The target was a GAF domain-containing protein from Ramlibacter.

Target sequence: MEYGVTSVGRTSTFRDVLVRDGLYAALGFLNNRVDFRFTGVYRFDGAILRNVCLFDREAPGESGGQDAPVSQTYCGITGSGGDVLNVENGQVDPRFPWMQGSAVIAYCGVPVFEPRGDVIGTVCHFDLRPCRIPKAELPTIRTAAGLVWTYCLAADATIC

Starting binder sequence: SYEEEKKEVMRLLSEYVKIMQKGFKKEGYKVSKEELREMYYDIAEAILDNLGIKEHREEIKKVAREYIEKVIEKQ

Co-folded model of the target and the binder:
């Protein structure tokens, strides 16, 4: 991005969309950059993974996803691993055989860190069919996780 | 005060830069200096917004951006 251009000449960033239009629109912005059906924000609440927001490209305008037991989710694996989790096809991934019955087949998620290191949630793309994230989108989703913590999940967050 | 606000902004920013650098090191994609600048500048703006910094905002933003430029130069 070129600095010093007027706001009229600048394309929107994830932050611009998040601040201007809210989290749902910002998740749509992320989703449009990849081939995954879903993009979501989740937070950990003990043993329950809580949906904060879900964008489904096959059902635009319908926000809100499902909560789930952490132990049954790729987000739980992301949270305990503390780093990006990329699963292109969970039906054949040898790392997580207990996930082979999941409706979620493809998943790419990043942890949302609070300061001092605890993982309090995730930002993720996922699909019910195999799907690959472009490598260039990994830095993008990591940055989105930092902005989501700051604007949405921190105790004094101003947007969500 | 200016000094208290600056200290807190720079503490949070430095923590996020550490997290981001660690993550970028593991990526199979090379992140350009322009991409890093955009990402870190957006994080700094988010920190300023979240802390409600108004009176000293431009001064603290300049300090934050000078720090970011030094970080990018080393990467």
């Amino acid at each position: 991005m070129e600095y010093g251009v007027t706001s009229v000449g600048r394309t929107s960033t994830f932050r611009d969309v998040l601040v201007r239009d809210g989290l749902y629109a910002a998740l749509g912005f992320l989703n449009n950059r990849v081939d995954f059906r879903f993009t979501g924000v989740y937070r950990f609440d003990g043993a329950i993974l809580r949906n904060v927001c879900l964008f489904d490209r096959e059902a635009p305008g319908e926000s809100g996803g499902q909560d789930a037991p952490v132990s049954q989710t790729y987000c739980g694996i992301t949270g305990s691993g503390g780093d990006v989790l990329n699963v292109e096809n969970g039906q054949v991934d040898p790392r997580f055989p207990w996930m082979q019955g999941s409706a979620v087949i493809a998943y790419c998620g990043v942890p949302v860190f609070e300061p001092r290191g605890d993982v309090i949630g995730t930002v993720c793309h996922f699909d019910l069919r195999p799907c690959r994230i472009p490598k260039a989108e990994l830095p993008t989703i990591r940055t989105a996780a930092g902005l989501v913590w700051t604007y949405c999940l921190a105790a004094d967050a101003t947007i969500c | 005060s200016y000094e208290e606000e600056k200290k807190e902004v720079m503490r949070l920013l430095s923590e996020y830069v550490k997290i981001m650098q660690k993550g970028f090191k593991k990526e199979g994609y090379k992140v350009s200096k322009e991409e890093l600048r955009e990402m870190y500048y957006d994080i700094a703006e988010a920190i300023l917004d979240n802390l409600g910094i108004k009176e000293h905002r431009e001064e603290i933003k300049k300090v934050a951006r000078e720090y970011i430029e030094k970080v990018i130069e080393k990467q």

All structures described here, and all gains, losses and neutral effects, are computational estimates rather than measurements.

## Round 1: position 39

Changing binder methionine 39 to lysine was predicted to disfavour interaction with the target. Met39, in the second helix, had rested against target Pro139 and Thr143, whereas the variant could not be placed reliably. A charged amine was probably a poor match for this largely nonpolar patch. The starting design remained the template, the best design so far.

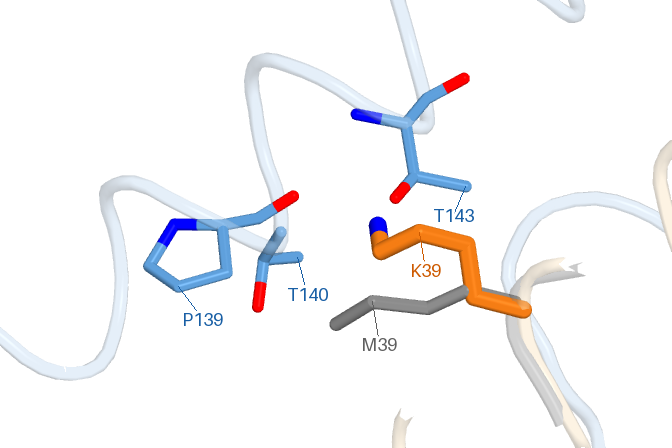
Methionine 39 to lysine, overlaid on the template's pose near target Pro139, Thr140 and Thr143, with the old side chain grey, the new one orange and target residues blue. Dashes in these pictures mark polar contacts in a single prediction; the text counts only contacts that most of the models share.

## Round 2: position 29

The modelled grip loosened when binder tyrosine 29 was changed to lysine. From the loop between the first two helices, Tyr29 had covered target Lys135, Ala136 and Pro139. No dependable binding arrangement emerged with lysine, plausibly because it lacked the ring's broad surface and brought a positive charge near target Lys135. Tyrosine was kept.

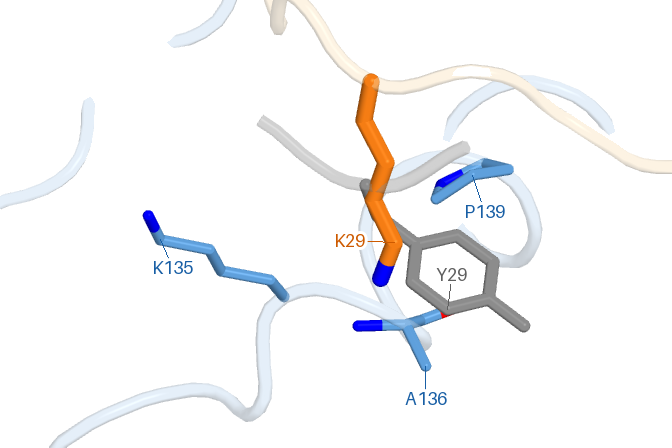
Tyrosine 29 to lysine, overlaid on the template's pose near target Lys135, Ala136 and Pro139.

## Round 3: position 16

Binder tyrosine 16 to glutamine appeared highly beneficial to predicted binding. Tyr16, in the first helix, had lain against target Gly146, while glutamine only grazed Phe113, Gly146 and Trp149. Elsewhere, binder Asn50 gained a hydrogen bond to the backbone of target Thr150, and binder Met20 lost contact with target Arg142. Removing a bulky ring may have let the binder settle more comfortably against the target helix. This variant became the template.

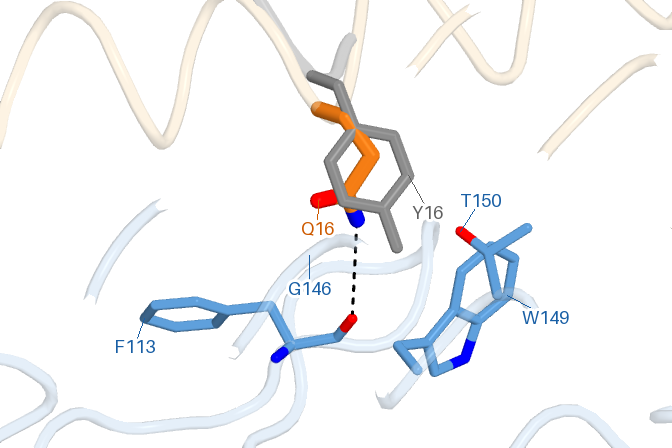
Tyrosine 16 to glutamine, with target Phe113, Gly146, Trp149 and Thr150.

## Round 4: position 49

With binder aspartate 49 changed to valine, interaction was predicted to be strongly disfavoured. Asp49, in the second helix, had formed a salt bridge with target Arg15 and a hydrogen bond with Tyr151. Valine still touched Tyr151 but could make neither polar interaction, which probably accounted for the decline. New contacts from binder Glu38, Met39 and Asp42 to target Tyr3 did not compensate, and the substitution was discarded.

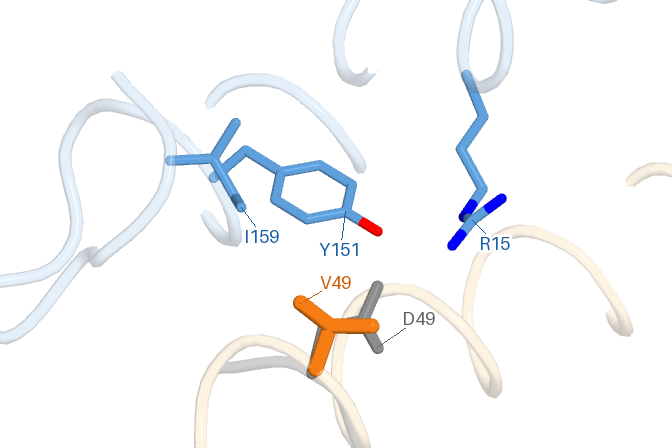
Aspartate 49 to valine, with target Arg15, Tyr151 and Ile159.

## Round 5: position 29

Changing binder tyrosine 29 to glutamine loosened the computed grip. Glutamine retained contact with target Pro139 and hydrogen-bonded to the backbone of Lys135, but no longer lay against Lys135 and Ala136. Since this neutral residue also fell short, the ring's coverage seemed to matter beyond any effect of charge. The template was unchanged.

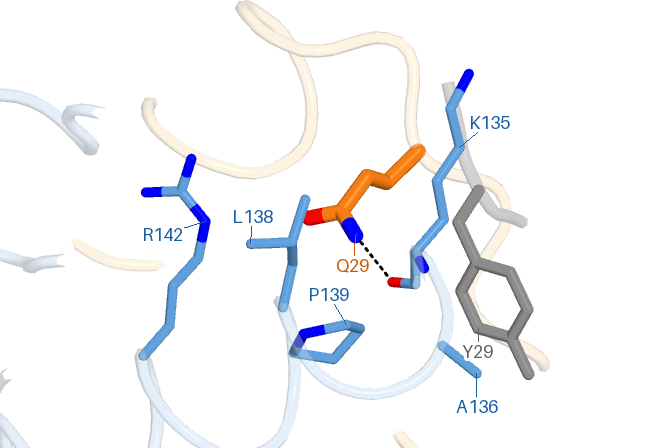
Tyrosine 29 to glutamine, with target Lys135, Ala136, Leu138, Pro139 and Arg142.

## Round 6: position 40

Binder tyrosine 40 to phenylalanine appeared inconsequential for predicted binding. Neither residue at this second-helix position made a persistent contact with the target, so the deleted hydroxyl presumably had no role in the interface. The substitution was not carried forward.

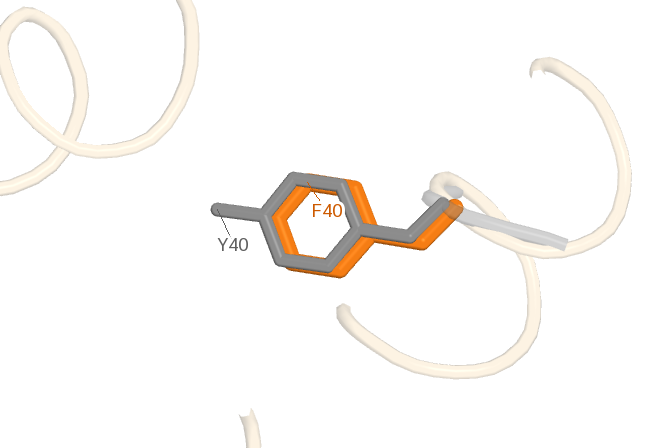
Tyrosine 40 to phenylalanine, with no target residue near enough to be drawn.

## Round 7: position 43

Interaction was predicted to be disfavoured on changing binder isoleucine 43 to valine. Ile43, in the second helix, had fitted against target Gly146 and Leu147. Valine, one carbon smaller, only brushed Leu147, suggesting that it underfilled the site. The hydrogen bond from binder Asn50 to the target Thr150 backbone also disappeared. Isoleucine was retained.

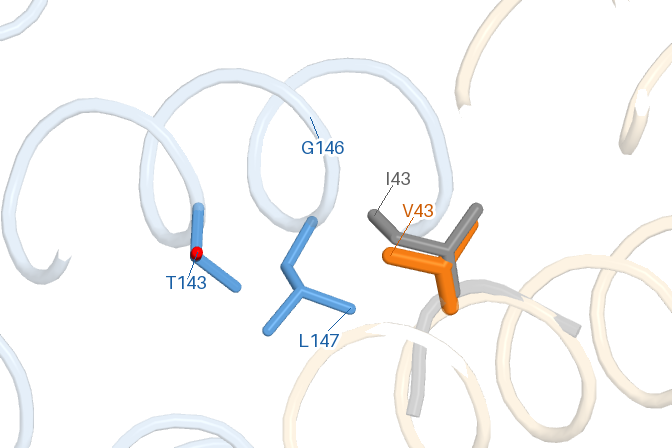
Isoleucine 43 to valine, with target Thr143, Gly146 and Leu147.

## Round 8: position 45

The modelled grip neither tightened nor loosened appreciably with binder glutamate 45 changed to alanine. Glu45, in the second helix, had touched target Arg15 without forming a salt bridge, and alanine preserved the contact. The bond between binder Asn50 and the target Thr150 backbone was again lost, so that loss alone probably did not explain the previous round. The template kept glutamate.

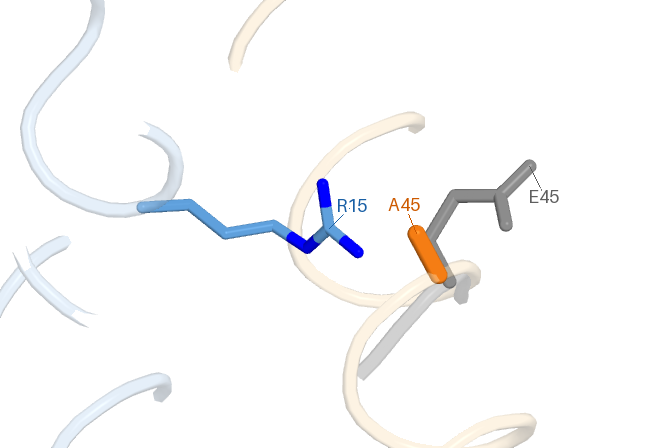
Glutamate 45 to alanine, with target Arg15.

## Round 9: position 46

Binder alanine 46 to glutamate appeared highly detrimental to predicted binding. The methyl group of Ala46, in the second helix, had nestled against target Thr150 and Tyr151. The variant had no well-defined placement on the target, perhaps because a longer, charged side chain could not fit so close an approach. It was set aside.

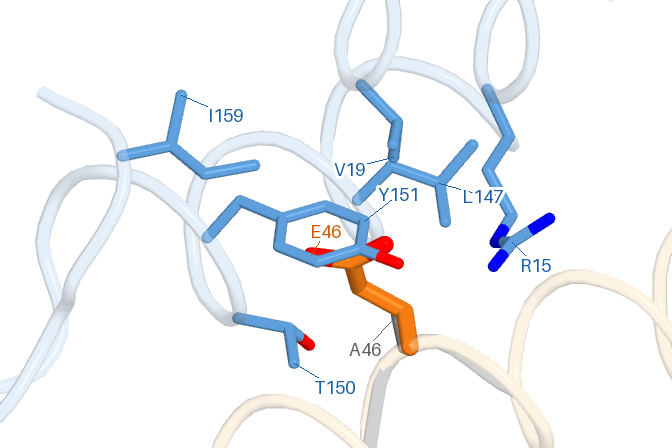
Alanine 46 to glutamate, overlaid on the template's pose near target Arg15, Leu147, Thr150 and Tyr151.

## Round 10: position 46

Changing binder alanine 46 to leucine was predicted to disfavour interaction strongly. The snug contact with target Thr150 and Tyr151 gave way to an uncertain binding arrangement. Because leucine is uncharged and hydrophobic, the result pointed to size as the likely constraint. Alanine stayed in the template.

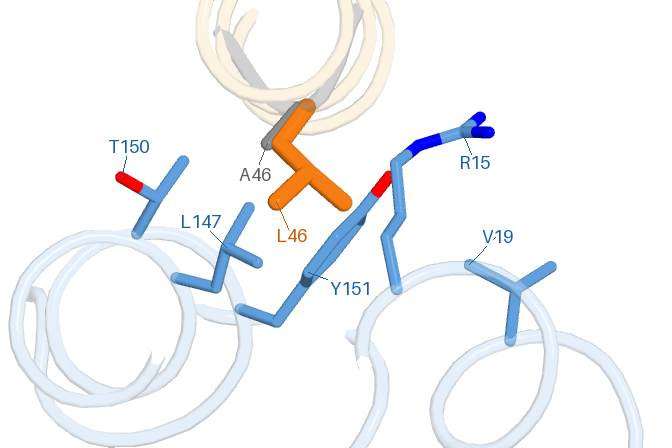
Alanine 46 to leucine, overlaid on the template's pose near target Val19, Leu147, Thr150 and Tyr151.

## Round 11: position 46

The computed grip loosened greatly with binder alanine 46 changed to histidine. A ring might in principle stack with target Tyr151, but this variant could not be positioned reliably either. Acidic, aliphatic and aromatic replacements had thus fared alike, consistent with too little room beside target Thr150 and Tyr151. The substitution was dropped.

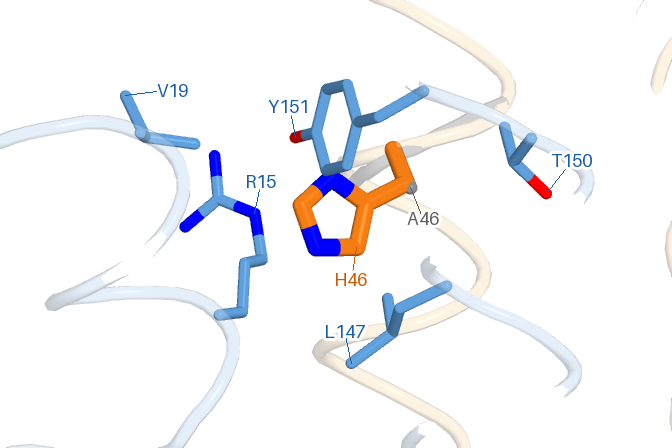
Alanine 46 to histidine, overlaid on the template's pose near target Arg15, Leu147, Thr150 and Tyr151.

## Round 12: position 24

Binder phenylalanine 24 to leucine appeared markedly detrimental to predicted binding. In the template, this first-helix ring spanned target Pro139 and Arg142, whereas leucine reached only Pro139. Binder Met20 regained contact with Arg142, but binder Ile43 lost target Gly146 and Leu147. The ring may therefore have helped seat the second helix as well as covering its own patch. Phenylalanine was kept.

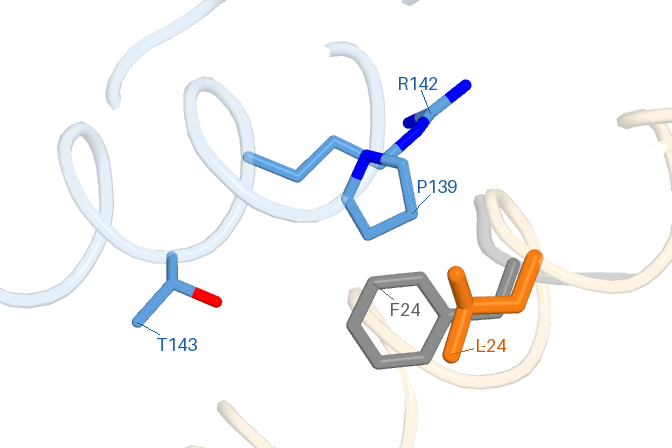
Phenylalanine 24 to leucine, with target Pro139, Arg142 and Thr143.

## Round 13: position 39

Interaction was predicted to be strongly disfavoured by changing binder methionine 39 to leucine. Although leucine preserved hydrophobicity, no trustworthy arrangement replaced the one in which Met39 met target Pro139 and Thr143. Taken with the lysine result, this suggested that the site needed a side chain both nonpolar and unbranched. The template was unchanged.

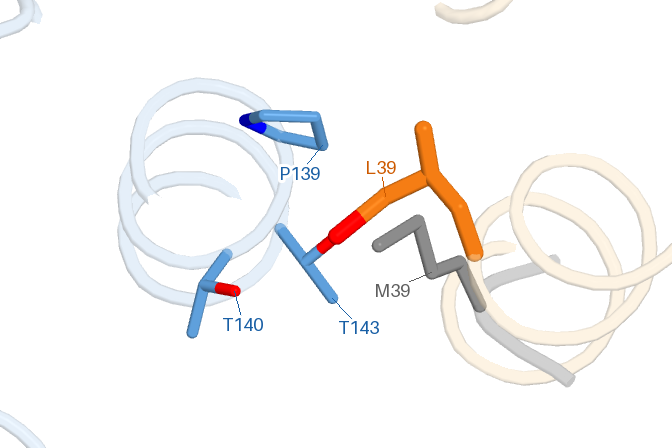
Methionine 39 to leucine, with target Pro139, Thr140 and Thr143.

## Round 14: position 43

Changing binder isoleucine 43 to tyrosine loosened the predicted grip. Tyrosine kept the contacts with target Gly146 and Leu147, added Thr143, and hydrogen-bonded to the backbone of Arg142 and Thr143. Binder Met20 also regained target Arg142. These added contacts did not explain the decline, although the valine and tyrosine results together suggested a preference for intermediate size. Isoleucine was retained.

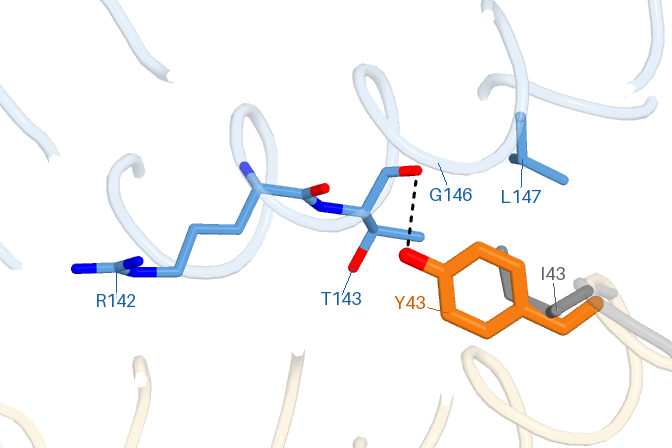
Isoleucine 43 to tyrosine, with target Arg142, Thr143, Gly146 and Leu147.

## Round 15: position 20

Binder methionine 20 to leucine appeared beneficial to predicted binding. In the template, Met20 of the first helix touched target Thr143. Leucine lay against Arg142 instead, while binder Ile43 took up contact with Thr143. The more compact side chain may have allowed the two binder helices to share this surface better. This variant became the template.

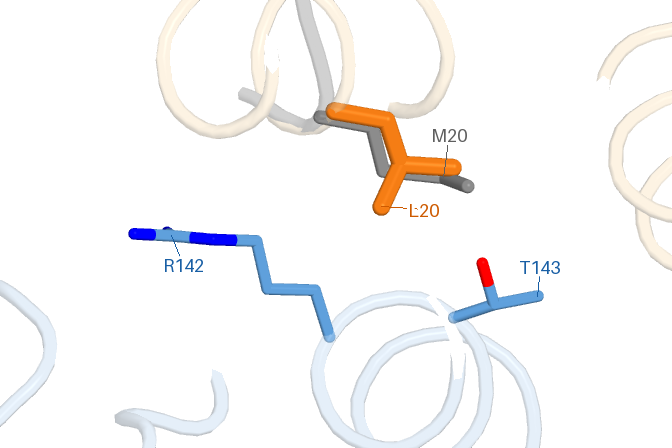
Methionine 20 to leucine, with target Arg142 and Thr143.

## Round 16: position 15

With binder glutamate 15 changed to phenylalanine, interaction was predicted to be favoured. Glu15, in the first helix, had only skimmed target Pro115, whereas phenylalanine lay against Phe113, Glu114, Pro115 and Trp149. Binder Leu12 also gained contact with Trp149, and binder Gln16 settled against target Gly146, hydrogen-bonding to its backbone. A ring probably suited this aromatic and proline surface better than a carboxylate did. The substitution was adopted.

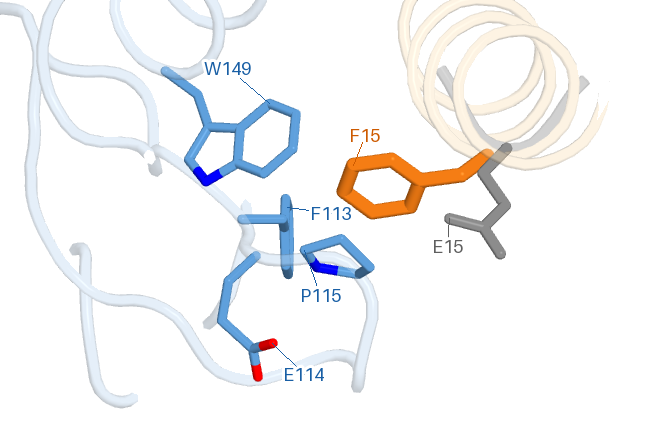
Glutamate 15 to phenylalanine, with target Phe113, Glu114, Pro115 and Trp149.

## Final design and target preferences

The best design combined tyrosine 16 to glutamine, methionine 20 to leucine and glutamate 15 to phenylalanine. Its interface was modelled with confidence, and it was predicted to bind far better than the starting design.

Final binder sequence: SYEEEKKEVMRLLSFQVKILQKGFKKEGYKVSKEELREMYYDIAEAILDNLGIKEHREEIKKVAREYIEKVIEKQ

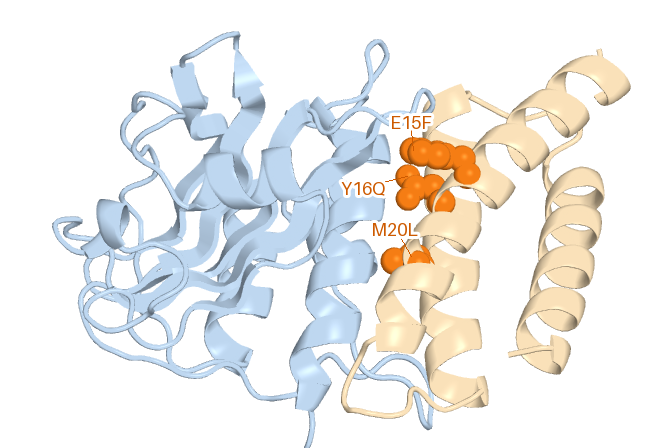
The whole final complex, with the target pale blue, the binder pale orange and the side chains that differ from the start as orange spheres.

The predictions favoured close, mostly nonpolar coverage of the target surface from Lys135 to Tyr151 and the adjoining patch around Phe113. Aromatic rings were preferred at three binder positions: Phe15 against target Phe113, Pro115 and Trp149, Phe24 across Pro139 and Arg142, and Tyr29 over Lys135, Ala136 and Pro139. Along the target helix, the preferred binder residues were flexible Met39 at Pro139 and Thr143, compact Leu20 at Arg142, medium-sized Ile43 at Thr143, Gly146 and Leu147, and small Ala46 at Thr150 and Tyr151.

Among polar residues, the predictions favoured binder Gln16, which in the final model hydrogen-bonded to target Gly146 and Thr150, and Asp49, paired with target Arg15 and Tyr151. Salt bridges from binder Lys26 to target Asp83 and from binder Glu27 to target Arg142 were also present but were not tested. Binder positions 40 and 45 tolerated the single change tried at each.

The predictions argued against bulk at binder position 46, tyrosine at 16, lysine or leucine at 39, a smaller or much larger residue at 43, and loss of the rings at 24 and 29 or the carboxylate at 49. Extra hydrogen bonds at 29 and 43 did not make up for what seemed a poorer fit.